Engineer: The target is an HTH gntR-type domain-containing protein from Alphaproteobacteria.

Target sequence: MRQRDPFGMAMASLRTALEEGLAPGQHLSVADIAASLKLSTSPVREALSRLCGEGLIEDRRGLGYFTRAAPFEDIIGLLDLEAAHVRLAARDGLVPGPHDAANAVVDLWILEVVARCENQPLVESLVRVRRRLGPLRRLGEALLDEDTPQSDDRLDAYYTRWRVAAGRLAAHVRRLDPDLSEYTRNIV

Starting minibinder: MDIIAFFKELLKKNKEDIRSIIIQFIYYLLKFVIELKKNGDKDYNKKFDEYFDQFEELLKEYLKKKKK

Analyst: Every structure and binding effect here is a computational prediction, not a measurement.

Engineer: Does R19T+Q24I push the binder's affinity up or down?

Analyst: Neither direction, by the prediction, so the starting design stays as the reference. Binder Arg19 only grazes the target, whereas Thr19 hydrogen-bonds to the backbone of target Tyr183 and rests against Ile187. Binder position 24 trades a hydrogen bond to the target's Gly25 backbone for packing against Ala23. The gains and losses may cancel.

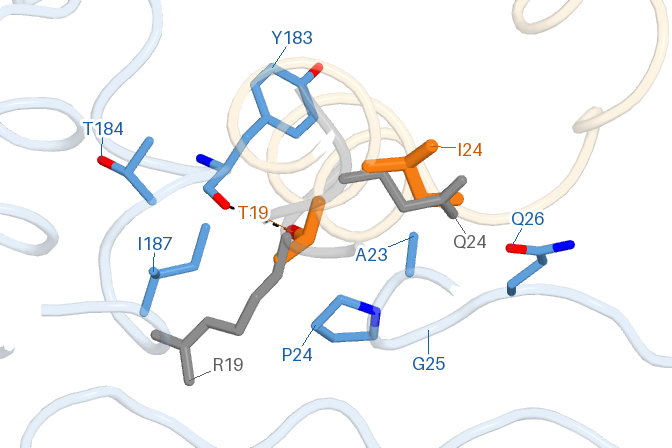
R19T+Q24I near target Ala23, Gly25, Tyr183 and Ile187, with old side chains gray, new ones orange and target residues blue. These views use one predicted model apiece and draw its polar contacts as dashes; the text goes by what most predictions agree on, which may be fewer bonds.

Engineer: Does Q24A+F52G retain, exceed or fall short of the reference's binding?

Analyst: It is predicted to fall short. Binder Gln24 bonds to the target's Gly25 backbone, and binder Phe52 lies against target His172, Arg175 and Leu176. The variant cannot be placed reliably. Glycine removes a ring and tends to loosen helices, a plausible cause, though either substitution could contribute.

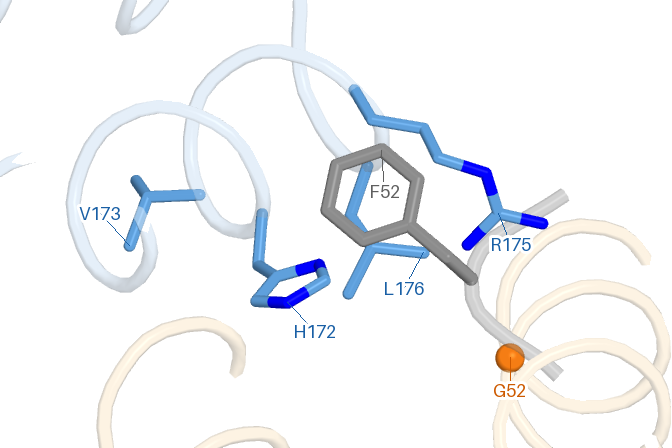
F52G beside target His172, Arg175 and Leu176.

Engineer: What would you expect from R19A alone?

Analyst: Expect roughly unchanged binding, so the reference stands. Binder Arg19 brushes target Pro71 and Thr184, and alanine is just as marginal against Tyr183 and Ile187. In this pose, the long side chain seems to add little.

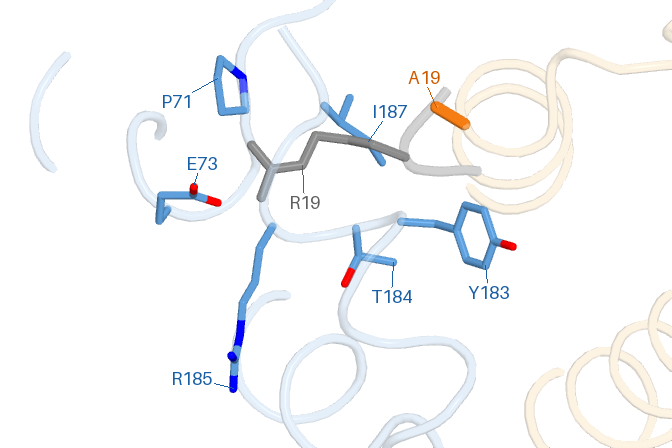
R19A near target Pro71, Tyr183, Thr184 and Ile187.

Engineer: Does D53W cost us anything?

Analyst: No cost; predicted binding holds, though the substitution isn't kept. Binder Asp53, on helix 3, forms a salt bridge with target Arg175, while tryptophan finds no lasting contact. The bridge may be dispensable because binder Glu56 also pairs with that arginine.

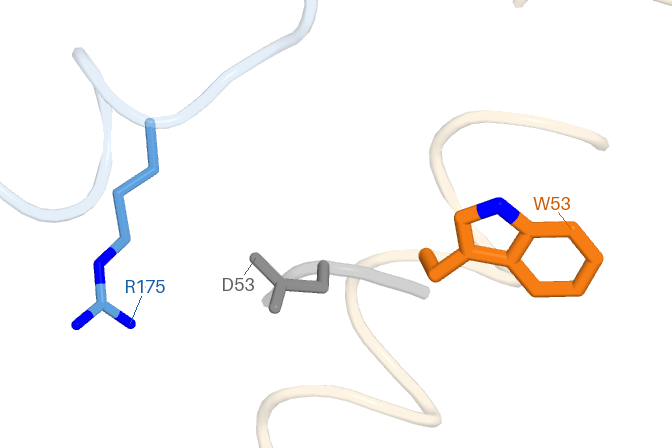
D53W beside target Arg175.

Engineer: Claim: I23E+F52H binds better than the reference. Agree or disagree?

Analyst: Disagree; it is predicted to bind worse. Binder Ile23 sits against target Pro24 and Ala69, and binder Phe52 against the target helix bearing Leu176. With no dependable pose for the variant, I can only infer that making these hydrophobic side chains charged or polar hurts at one or both sites.

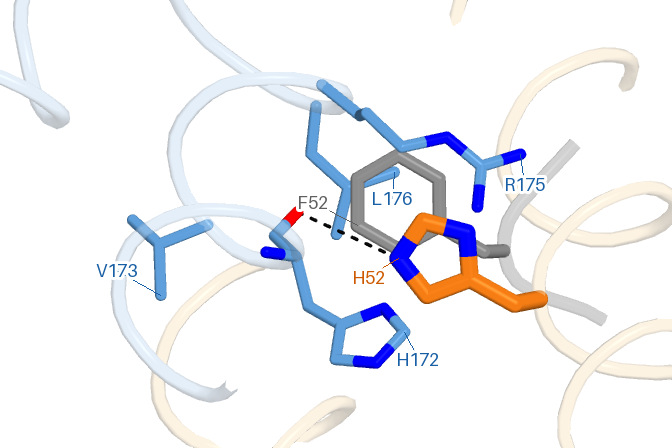
F52H beside target His172, Arg175 and Leu176.

Engineer: Which way does I23H move affinity?

Analyst: Up, in the prediction, and this variant becomes the reference. Binder His23, on helix 2, keeps isoleucine's contacts with target Pro24 and Ala69 and adds Phe72. A flat ring probably suits that aromatic neighbor better than a branched chain does. As the only substitution, it earns the credit.

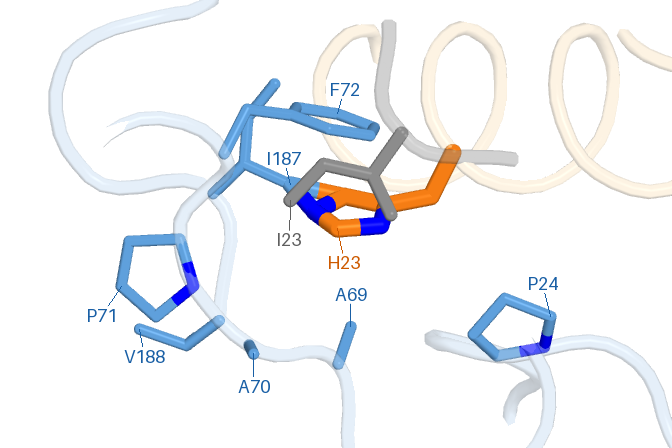
I23H among target Pro24, Ala69 and Phe72.

Engineer: How does I26A+K67A compare with that reference?

Analyst: It exceeds it by a large predicted margin and replaces it. Binder Ile26 touches target Phe72 and Leu169; alanine touches only Phe72, and the binder shifts. Its Arg19 gains a salt bridge with target Glu73, and its Ile22 settles against target Val173 and Leu176. Meanwhile, binder Asp17, Ile18 and Ser20 lose their respective contacts with target Arg60, Tyr183 and Gly25.

A smaller side chain may let helix 2 seat differently. Binder position 67 has no stable contact before or after, which points toward I26A without isolating it.

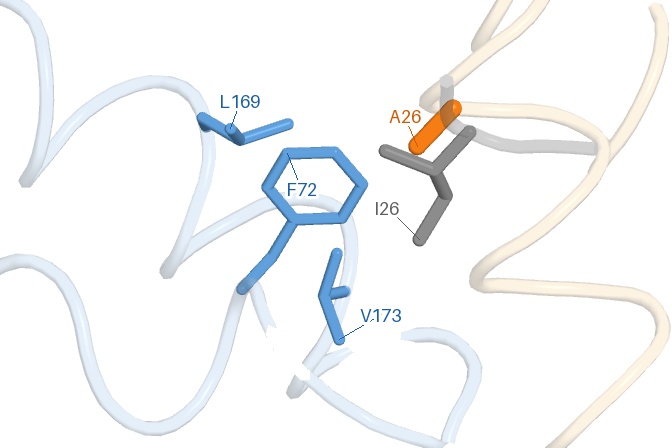
I26A near target Phe72, Leu169 and Val173.

Engineer: What should we expect from N45L+K60N?

Analyst: Expect weaker binding, so both are set aside. Binder Asn45 hydrogen-bonds with target Arg168 and the Ala142 backbone. Leucine lies against target Leu143 and Arg168, but its side chain cannot form such bonds. Elsewhere, binder helix 3 gains packing while helix 2 loses some. Binder position 60 has no persistent contact either way, so the lost hydrogen bonds are the likelier cause.

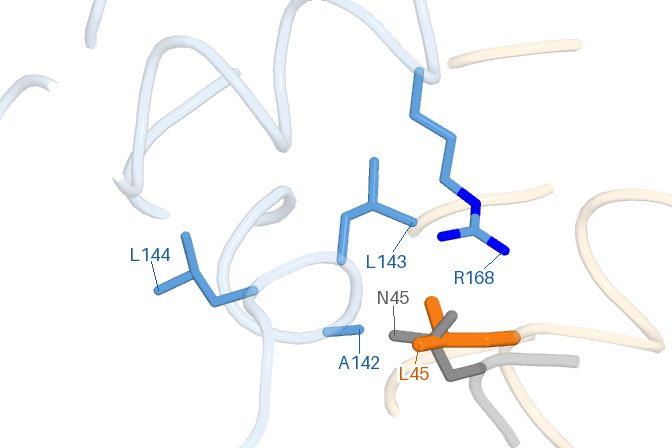
N45L near target Ala142, Leu143 and Arg168.

Engineer: Is there a binding cost to Y27F+K37Y+K60N?

Analyst: No, it gains predicted binding, and all three enter the reference. Binder Phe27 gives up tyrosine's hydrogen bond to the target's Gly21 backbone but still nestles against the Gly21 to Pro24 loop, Phe72 and Leu139. That largely nonpolar patch may not need a hydroxyl. Binder Tyr37 rests on target Ala142, where lysine only skims Glu141, and binder Asn60 has no regular partner. The individual contributions remain unresolved.

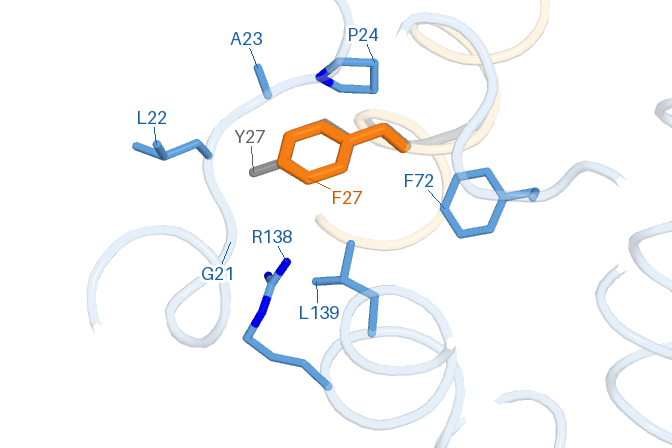
Y27F among target Gly21, Pro24, Phe72 and Leu139.

Engineer: Claim: H23W+N60L improves on the reference. Do you agree?

Analyst: Disagree; computed binding is far worse, with no trustworthy pose. In the reference, binder His23 fits against target Ala70 through Glu73 and Val173, and hydrogen-bonds to the Phe72 backbone. Tryptophan may be too bulky there, although N60L cannot be excluded.

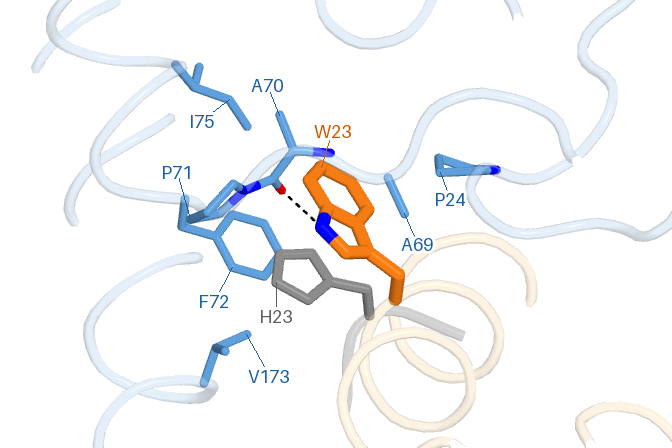
H23W among target Ala70, Pro71, Phe72 and Val173.

Engineer: I'd welcome your opinion on whether H23S+F27R+N45H raises or lowers affinity.

Analyst: It lowers predicted affinity sharply, leaving the binder's placement uncertain. Serine removes the ring beside target Phe72, arginine brings charge to the nonpolar patch around target Leu139, and histidine may disturb the hydrogen bonds to target Arg168. Any of these could be responsible.

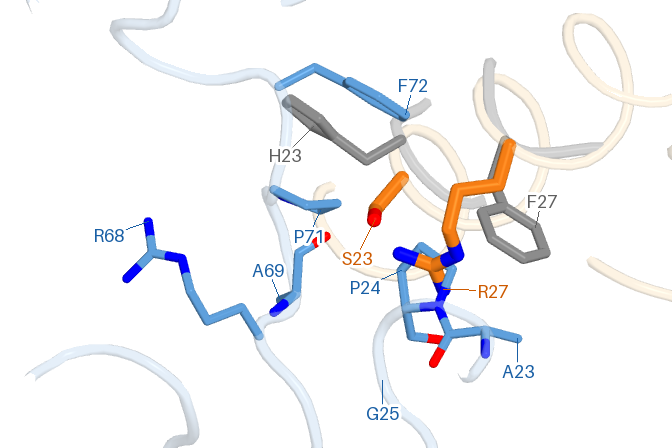
F27R and H23S, laid onto the earlier design's pose, near target Ala23, Pro24 and Phe72.

Engineer: Does A26L+E56K match, beat or trail the reference?

Analyst: It trails far behind in the prediction, and no convincing pose emerges. Leucine restores bulk where binder Ala26 meets target Phe72. Lysine replaces binder Glu56, putting a positive charge beside its salt-bridge partner, target Arg175. Crowding and repulsion are both plausible, and this variant cannot separate them.

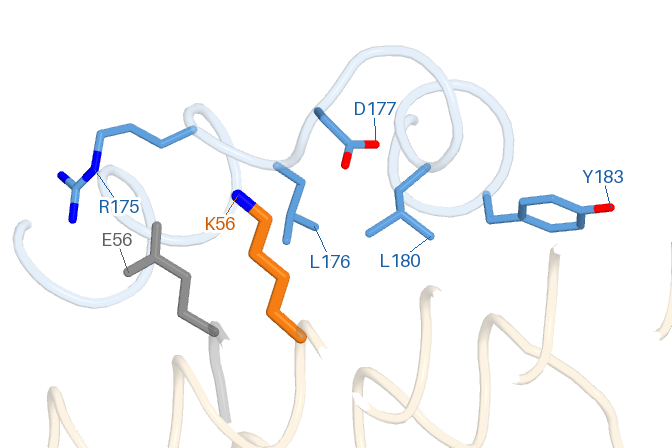
E56K near target Arg175 and Leu176.

Engineer: What would you expect with S20T+Y28D+Y37K?

Analyst: Expect much weaker binding, so the reference stays. Binder positions 20 and 28 lose faint contacts, the former with target Gly25 and Ala69, the latter with Ala23. Binder Lys37 merely grazes target Glu141 and Ala142, replacing tyrosine's packing. These small changes don't readily explain so large a drop. Indirect effects may matter, since binder His23 loses its bond to the target's Phe72 backbone, and binder Phe48 leaves target Arg168.

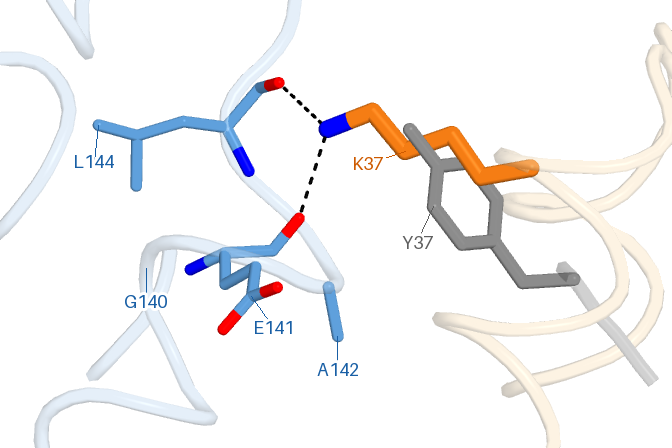
Y37K beside target Glu141 and Ala142.

Engineer: Do we give up any binding with I34K+K66L?

Analyst: No, predicted binding improves, and this becomes the reference. Binder Ile34 leans on target Leu139, whereas lysine hydrogen-bonds to the backbone of target Arg138. Its reach and terminal amine plausibly suit a backbone carbonyl. Binder position 66 has no lasting contact in either form, though an indirect contribution is possible.

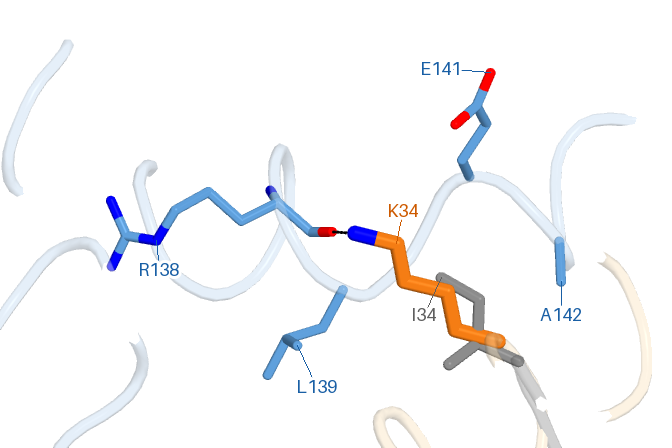
I34K near target Arg138 and Leu139.

Engineer: Claim: E56Y makes a better binder. Agree or disagree?

Analyst: Disagree; it is predicted to be about equal and isn't kept. Binder Tyr56 loses glutamate's salt bridge with target Arg175, but still lies against Arg175 and Leu176. It also touches target His172 and hydrogen-bonds to its backbone, which may compensate.

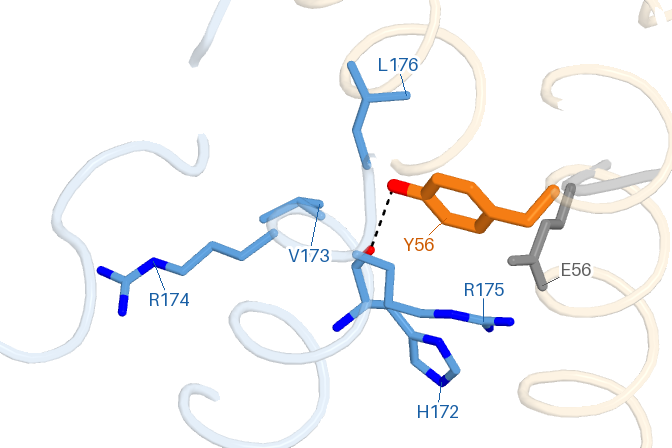
E56Y beside target His172, Arg175 and Leu176.

Engineer: Which design is best overall?

Analyst: The one carrying I23H+I26A+Y27F+I34K+K37Y+K60N+K66L+K67A. It has a confidently modelled interface and is predicted to bind far better than the start.

Final sequence: MDIIAFFKELLKKNKEDIRSIIHQFAFYLLKFVKELYKNGDKDYNKKFDEYFDQFEELLNEYLKKLAK

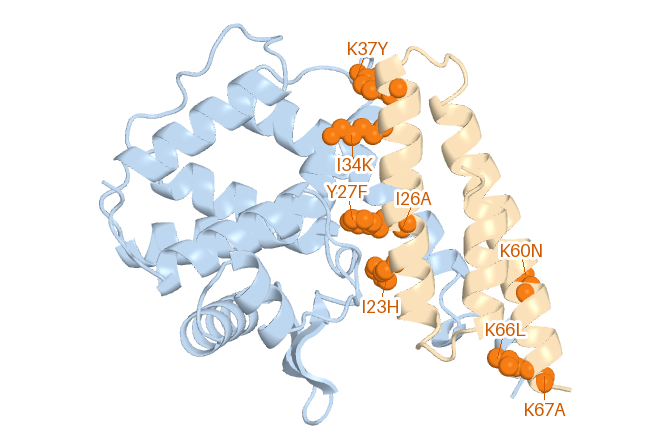
The final complex, with the target pale blue, the binder pale orange and side chains that differ from the start as orange spheres.

Engineer: What does this target want from a binder?

Analyst: The predictions favor a close fit of binder helix 2 around target Phe72. Histidine at binder position 23 has the clearest support, offering a compact ring and a hydrogen bond to the target backbone. Substitutions made in groups also favor, on the binder, a small residue at 26, an aromatic ring at 27, a long hydrogen-bond donor at 34 and tyrosine at 37. Binder Leu30 adds hydrophobic packing, though no variant probes it.

On helix 3, the favored design keeps binder Phe48 and Phe52 against target Leu169 and His172, and binder Asn45 bonded to target Arg168. Either acidic binder residue, Asp53 or Glu56, can individually give way to an aromatic one at little predicted cost.

The predictions disfavor binder variants with glutamate, serine or tryptophan at 23, leucine at 26 or 45, arginine at 27, aspartate at 28, glycine or histidine at 52, or lysine at 56 facing target Arg175. Each of those comes with other substitutions, so the warnings are provisional.